The target is ribosome maturation factor RimM from a Dehalococcoidia bacterium.

Target sequence (residues cited without a prefix): MTRSERTQAPVTIPDDHVVVGVIIGAWGLRGDVKVQAHSDYPDRFAPGSSVYLDNERCDILRVHGHKVGYVVGLDGVPDRTSAELLRGKTLTVPASELPSLDDDTFFYFDIIDMAVRTTSGESLGRIEEILSSGGNDVYIVRGAGKEVLIPAARDYINEVDVESGVMTVSLPEGYLD

Starting antibody Fv (heavy chain H: and light chain L:, each numbered sequentially): VH: QVQLQQPGTDLVKPGASVKLSCKASGYTFTYYDIHWVKQRPGQGLEWIGNIFPYYGETNQNEKFKNKATLTVDKSSSTAYMHLSSLTSEDSAVYYCAIDIGDPEYWGQGTTLTVSS VL: DIVMTQSQKFMSTSVGDRVSVTCKASQNIYDDVAWYQQKPGQSPKALIYSASTRASGVPDRFTGSGSGTDFTLTISDVQSEDLTEYFCEQDFGFPYTFGGGTKLEIK

Folding the sequences together gives this model.
């Protein structure tokens, strides 16, 4: 029996965490889970890194791509029966552990008006404003219909090509809704 | 626009080796698995394996363990499949495909003919 | 290795008909099935993934159903361009494996 079967009520996410993925099912027979990730950032689920599940630290053992996101092997999940009980649970990390973009290497005038596209090739428009916040800056992208706010963190920003004027981002499914 | 560009044909002699290429464009190459699939006439489709370009990690069909070697060149956004000790059984169309989710993208395939 | 069996290699149908292509897995693979269409001289095109989820850009007349070991691709209101070959694939576990294919032909 997994820890989630012993818990009768949903576990609340700590205020200082962000959701990095949702478990949408099991994969295979050895306890891997399918994860719908909030970004395509590959190092989020790198083997040897950690995420939080039910507010407990959980090491990542394996990862590979899948049509619906990632397949992730989690320490403490030894078989498919255990993995199936995790469906619907969220994977979180402390917000302080999100790797920030190094804002000191990019000037305002290098970033403004950059074309923004997703890692899958979808155009989101151009950066029109940069909002400073207590954490990462937020880029405001306009020009492809809808305004998109993108935190300047490596979970969302995978490449900044100042010479070509293109920024490539990874956004969670539903982020643009 | 996502594209996977493969050479159309290759003709090789038995016993030789060949390196098939799959040049990717229009997306972030290192973020998505590349799969290789073999198709012989009348034999259907066979999954050879995949490679995750970010780490270079592979998962490979045991049937092809001593036949195919999968690699990537990140700087040119190109995936490669090296086929060794070629026989007539290796004559097939070889596809690369990326698993970007939805939609799925495939190259047009390379037709390999092994002929004496 | 998980064997995916498409028991009918050929099926006859007519434009406007409803046709169902079946696929049987050698073990329970839950919903980890994709369906592909392949026209002569072209690469495969994904139609359905996760047994029943239609891929982007695929017409509503293509539907997938089933779970466990028995899976079905149904084409309602068959069009002339649909008279081609269909493959199922399991992505439940490595190695991924394909069915042998079913070719839809004009009757």

All structures and binding effects here come from computation rather than experiment.

## Trial 1: Heavy CDRs 2 and 3

With H:Y55F, H:E57V and H:D99N, predicted affinity rises. H:Tyr55 hydrogen-bonds to Asp43 and lies against Ala46 and Pro47. Phenylalanine gives up the hydrogen bond but extends the packing to Pro42, Asp43 and Val63, a largely nonpolar patch that plausibly suits a ring without a hydroxyl. H:Val57 grazes Val63, where glutamate had no stable contact. H:Asn99 stays against Lys67 but loses the aspartate's contact with His66 and its hydrogen bond to the Lys67 backbone. No single mutation can be credited, and all three enter the template, the best design so far.

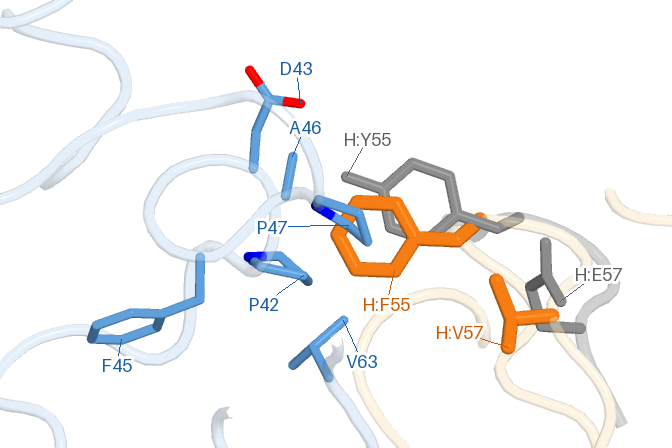
H:Y55F and H:E57V beside Pro42, Asp43, Ala46, Pro47 and Val63, with old side chains gray, new ones orange and target residues blue. Here and below, any dashes link polar atoms that lie close in one sampled model; the text counts only contacts that most of the models share.

## Trial 2: Positions H:54, H:99 and L:89

Combining H:Y54I, H:N99Q and L:E89Y leaves predicted affinity about level. H:Ile54 keeps the tyrosine's contact with Pro42 but not Asp43, and H:Gln99 only brushes Lys67. That lysine loses its salt bridges to L:Glu89 and L:Asp91 and its hydrogen bond to L:Tyr36. New hydrogen bonds from the H:Gly101 backbone to Lys67, and packing of H:Ile100 on His66, may compensate. The template stands.

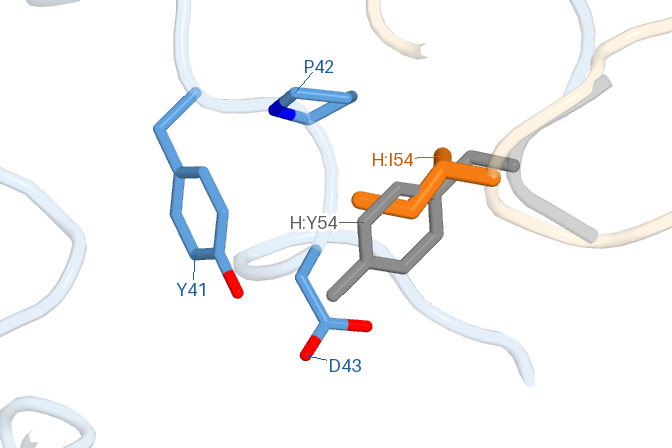
H:Y54I near Tyr41, Pro42 and Asp43.

## Trial 3: Positions H:31, L:31 and L:92

The variant carrying H:Y31L, L:D31S and L:F92K scores far below the template and is discarded. In the template, H:Tyr31 of CDR-H1 packs against Asp40, Tyr41, Pro42, Thr119 and Asn158, hydrogen-bonding to the last. L:Phe92 covers Gly28 and Leu29, while L:Asp31 just reaches Lys34. Losing both aromatic rings may be the cost, but the variant cannot be placed reliably on the target, so its contacts are unknown.

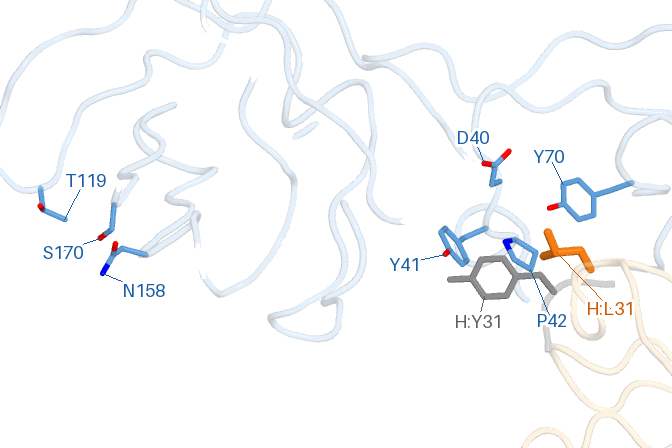
H:Y31L with Asp40, Tyr41, Pro42, Thr119 and Asn158.

## Trial 4: Positions H:31, H:55 and L:94

H:Y31S, H:F55Y and L:F94M together make predicted affinity fall sharply, and none is kept. Serine is too short to span the surface H:Tyr31 covers, and methionine lacks the flat face that L:Phe94 presents to Trp27 and His64. H:Tyr55 simply restores the starting residue. Without a trustworthy model of the complex, these remain chemical inferences.

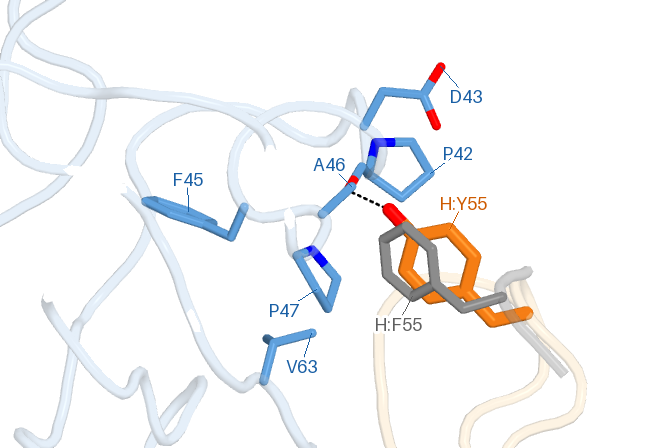
H:F55Y beside Pro42, Asp43, Ala46, Pro47 and Val63.

## Trial 5: Positions H:31, H:99 and L:94

A design with H:Y31E, H:N99S and L:F94Y is predicted to bind much more weakly, so the template stays. Its binding geometry is uncertain. Glutamate could bring a negative charge close to Asp40, serine shortens the side chain resting on Lys67, and tyrosine adds a hydroxyl that the space beside Trp27 and His64 may not accommodate.

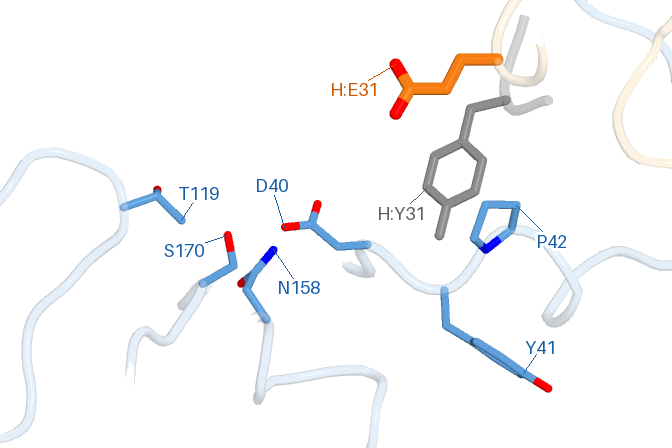
H:Y31E near Asp40, Tyr41, Pro42 and Asn158.

## Trial 6: Positions H:31, H:59 and L:30

When H:Y31E accompanies H:N59K and L:Y30S, the result is far inferior by the score and is dropped. No reliable complex emerges. In the template, H:Asn59 lightly touches His64, and L:Tyr30 packs against Arg80, a contact serine would struggle to keep. Every replacement of H:Tyr31 has coincided with a large loss, suggesting that its ring matters, although other mutations are always present.

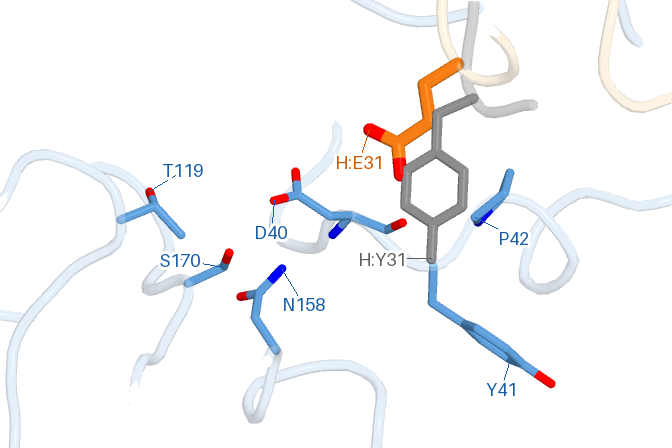
H:Y31E with Asp40, Pro42, Thr119 and Asn158.

## Trial 7: The light-chain CDRs

Introducing L:V33F, L:A55Q and L:G93E gives a design that scores above the template. Positions L:33 and L:55 have no persistent target contact before or after, and L:Glu93 skims Trp27 just as glycine did. The contacts do not explain the gain, though an effect on loop shape is possible. All three are carried forward.

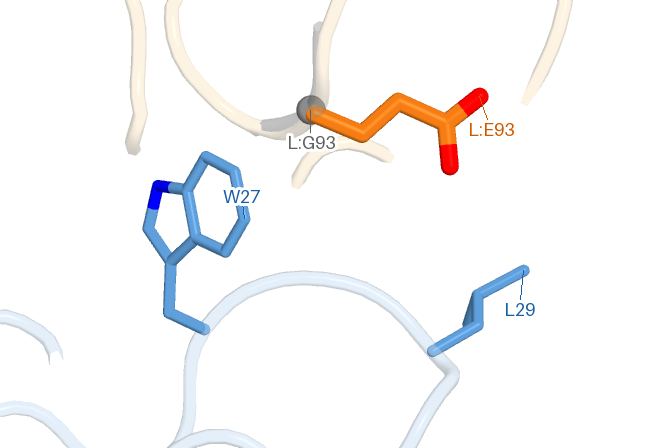
L:G93E near Trp27 and Leu29.

## Trial 8: Positions H:32, L:49 and L:92

With H:Y32N, L:Y49N and L:F92L, predicted affinity falls steeply. H:Asn32 loses the tyrosine's hydrogen bond and packing with Asp40. The framework residue L:Asn49 leaves Val68 and hydrogen-bonds to Lys67 instead. L:Leu92 keeps the backbone hydrogen bond to Gly28, which needs no particular side chain, but no longer reaches Leu29. Heavy-chain contacts with Tyr41 and Pro42 also thin out. The new polar contact apparently cannot repay the lost packing, and the template is retained.

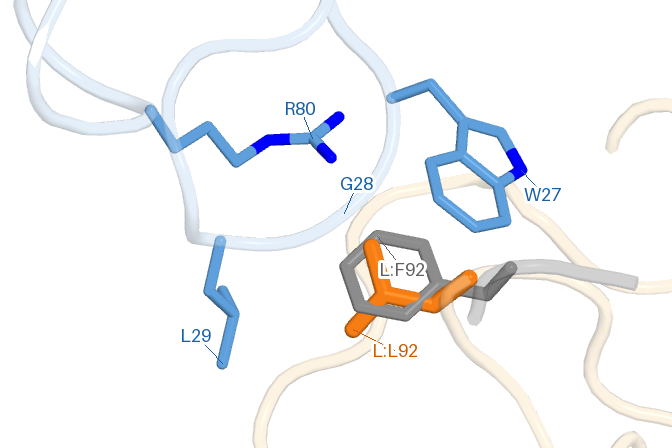
L:F92L beside Trp27, Gly28, Leu29 and Arg80.

## Trial 9: Positions H:57, L:30 and L:91

The combination of H:V57S, L:Y30E and L:D91H scores far below the template, which remains in place. H:Ser57 grazes Val63 as valine did. L:Glu30 replaces packing on Arg80 with a salt bridge, but sits near the like-charged Glu84. L:His91 keeps the backbone hydrogen bond to Trp27 and packs on His66, while Lys67 loses its salt bridges to both L:91 and L:Glu89. Trial 2 tolerated that loss, but there new heavy-chain contacts may have filled in.

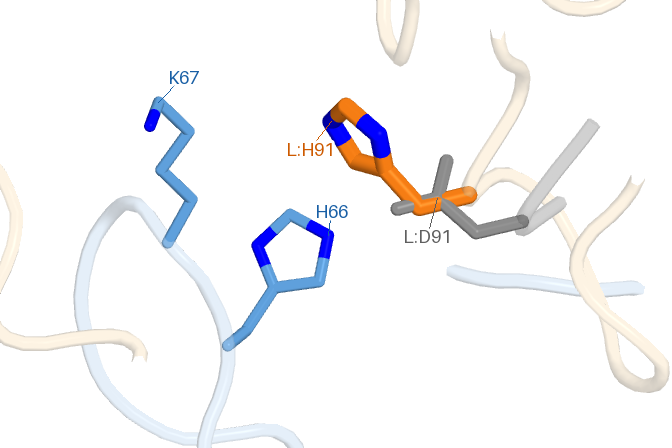
L:D91H with His66 and Lys67.

## Trial 10: Positions L:30, L:32 and L:94

L:Y30F, L:D32Q and L:F94Y yield a variant predicted to bind far more weakly, and it is set aside. Neutral glutamine cannot reproduce the salt bridge from L:Asp32 to Lys34. The other mutations remove a hydroxyl near Arg80 and add one near Trp27 and His64. The charge loss is a plausible cause, but the modelled complex is too uncertain to confirm it.

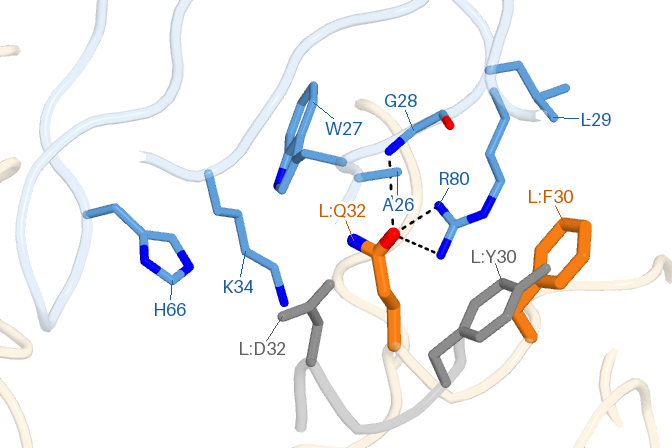
L:D32Q and L:Y30F near Trp27, Leu29, Lys34 and Arg80.

## Trial 11: Positions H:52, L:89 and L:96

After H:F52Y, L:E89D and L:Y96A, the design is greatly inferior by the score. H:Tyr52 gains a hydrogen bond to Tyr70 but loses the phenylalanine's packing on Pro42 and His64. L:Asp89 keeps its charge yet seems too short to pair with Lys67, and L:Ala96 gives up the tyrosine's contact with Trp27. H:Tyr32 also separates from Asp40. With losses on both chains, the cause is unresolved, and the template is unchanged.

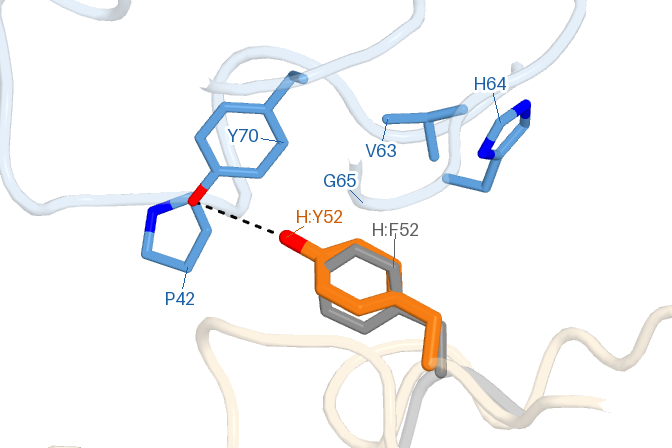
H:F52Y among Pro42, Val63, His64, Gly65 and Tyr70.

## Trial 12: Positions H:99, L:32 and L:96

Predicted affinity falls a long way with H:N99H, L:D32A and L:Y96V, and none is adopted. No dependable structure shows the new contacts. Histidine adds bulk beside Lys67, alanine removes the charge paired with Lys34, and valine removes a ring from Trp27. The last two changes echo trials 10 and 11, strengthening the inference that L:Asp32 and L:Tyr96 matter.

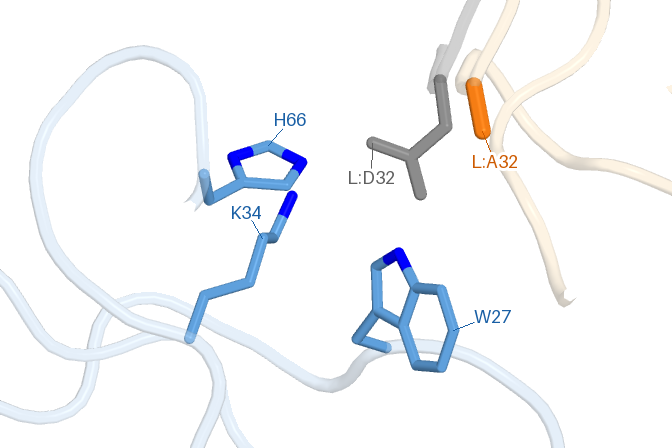
L:D32A near Trp27, Lys34 and His66.

## Trial 13: Positions H:54, H:101 and H:103

A variant with H:Y54I, H:G101N and H:P103E is predicted to bind more tightly and becomes the template. H:Tyr54 packs on Tyr41, Pro42 and Asp43 and hydrogen-bonds to Tyr41 and Asp43, whereas isoleucine merely brushes Asp43. In CDR-H3, H:Asn101 just reaches Lys67 and H:Glu103 makes no lasting contact. H:Phe55 gains packing on Asp43, while H:Tyr32 lets go of Asp40. These contacts hardly account for the gain, but they suggest that the hydrogen bonds of H:Tyr32 and H:Tyr54 are dispensable.

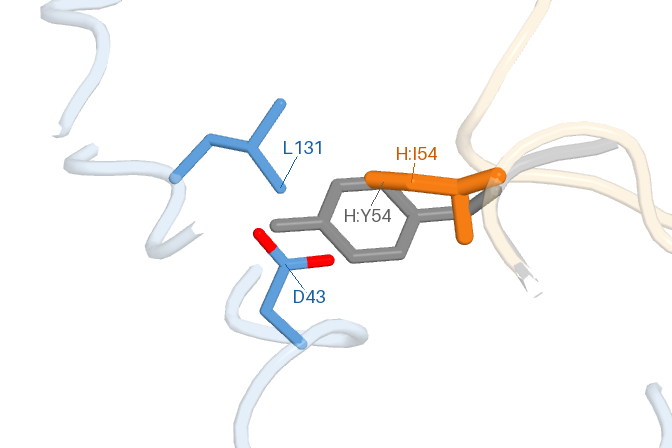
H:Y54I near Asp43 and Leu131, with the old binder superimposed on the new pose.

## Trial 14: Positions H:34, H:52 and L:29

H:I34T, H:F52L and L:I29L score about even with the template and are not retained. H:Leu52 packs on Val63, His64 and Tyr70 just as phenylalanine does, suggesting that a nonpolar side chain suffices here. Positions H:34 and L:29 have no steady contact either way, and the H:Tyr31 backbone gains a hydrogen bond to Tyr70.

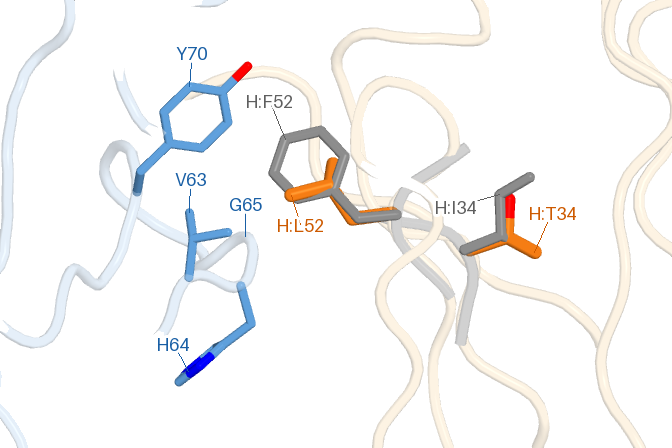
H:F52L and H:I34T with Val63, His64, Gly65 and Tyr70, the old binder overlaid on the new pose.

## Trial 15: Positions H:52, H:102 and H:104

Pairing H:F52L with H:D102V and H:E104S leaves predicted affinity essentially unchanged. Leucine again preserves the packing at H:52. H:Val102 packs on Lys67, which aspartate only grazed, and forms a backbone hydrogen bond with it, while H:Ser104 loses a faint contact there. Lost contacts with Pro42, His66 and Val68 may offset the gains. The template stays.

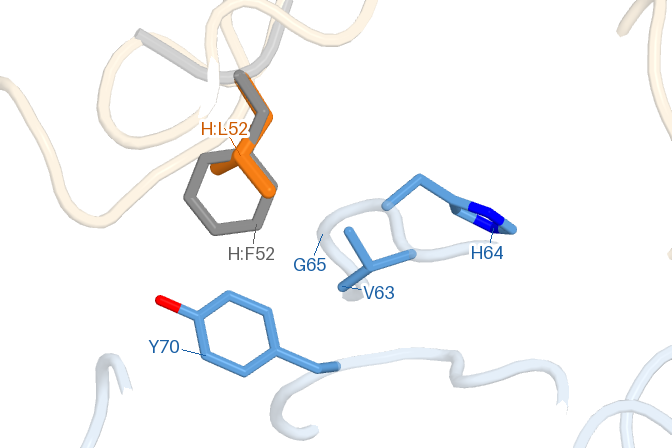
H:F52L beside Val63, His64, Gly65 and Tyr70, with the old binder aligned to the new pose.

## The resulting design

The best design is the template from trial 13, which combines the mutations of trials 1, 7 and 13. It scores far above the starting antibody, and its interface is modelled with confidence.

Final sequence: VH: QVQLQQPGTDLVKPGASVKLSCKASGYTFTYYDIHWVKQRPGQGLEWIGNIFPIFGVTNQNEKFKNKATLTVDKSSSTAYMHLSSLTSEDSAVYYCAININDEEYWGQGTTLTVSS VL: DIVMTQSQKFMSTSVGDRVSVTCKASQNIYDDFAWYQQKPGQSPKALIYSASTRQSGVPDRFTGSGSGTDFTLTISDVQSEDLTEYFCEQDFEFPYTFGGGTKLEIK

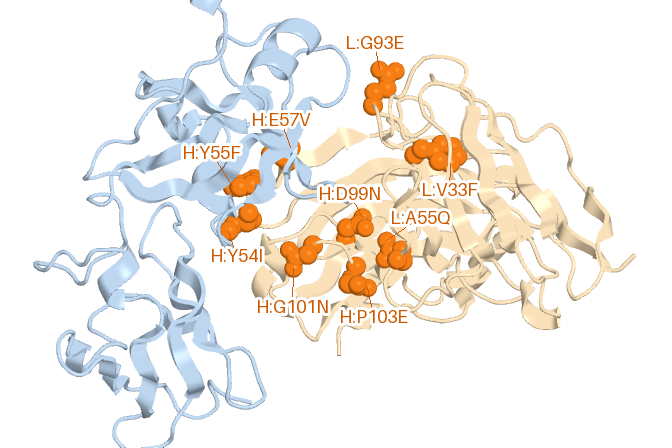
The final complex, with the target pale blue, the binder pale orange and side chains that differ from the start as orange spheres.

## What the predictions favor against RimM

On the heavy chain, the predictions favor tyrosine at H:31 against Asp40 and Pro42, and phenylalanine at H:55 across the patch from Pro42 to Pro47 and Val63. A nonpolar residue, phenylalanine or leucine, suits H:52 against Val63, His64 and Tyr70. H:Asp33 hydrogen-bonds to the Gly65 backbone, and H:Asn99 rests on Lys67.

On the light chain, they favor acidic partners for the target's lysines: L:Asp32 for Lys34, and L:Glu89 and L:Asp91 for Lys67, supported by a hydrogen bond from L:Tyr36. Aromatic rings supply the packing, with L:Tyr30 on Arg80, L:Tyr49 on Val68, L:Phe92 on Gly28 and Leu29, and L:Phe94 and L:Tyr96 on Trp27.

The changes to avoid appear to be shrinking those rings or H:Tyr31, adding hydroxyls at H:52 or L:94, placing acids near Asp40 or Glu84, and removing a lysine's partner without compensation. Because every trial changes several residues together, these preferences are inferred from combinations.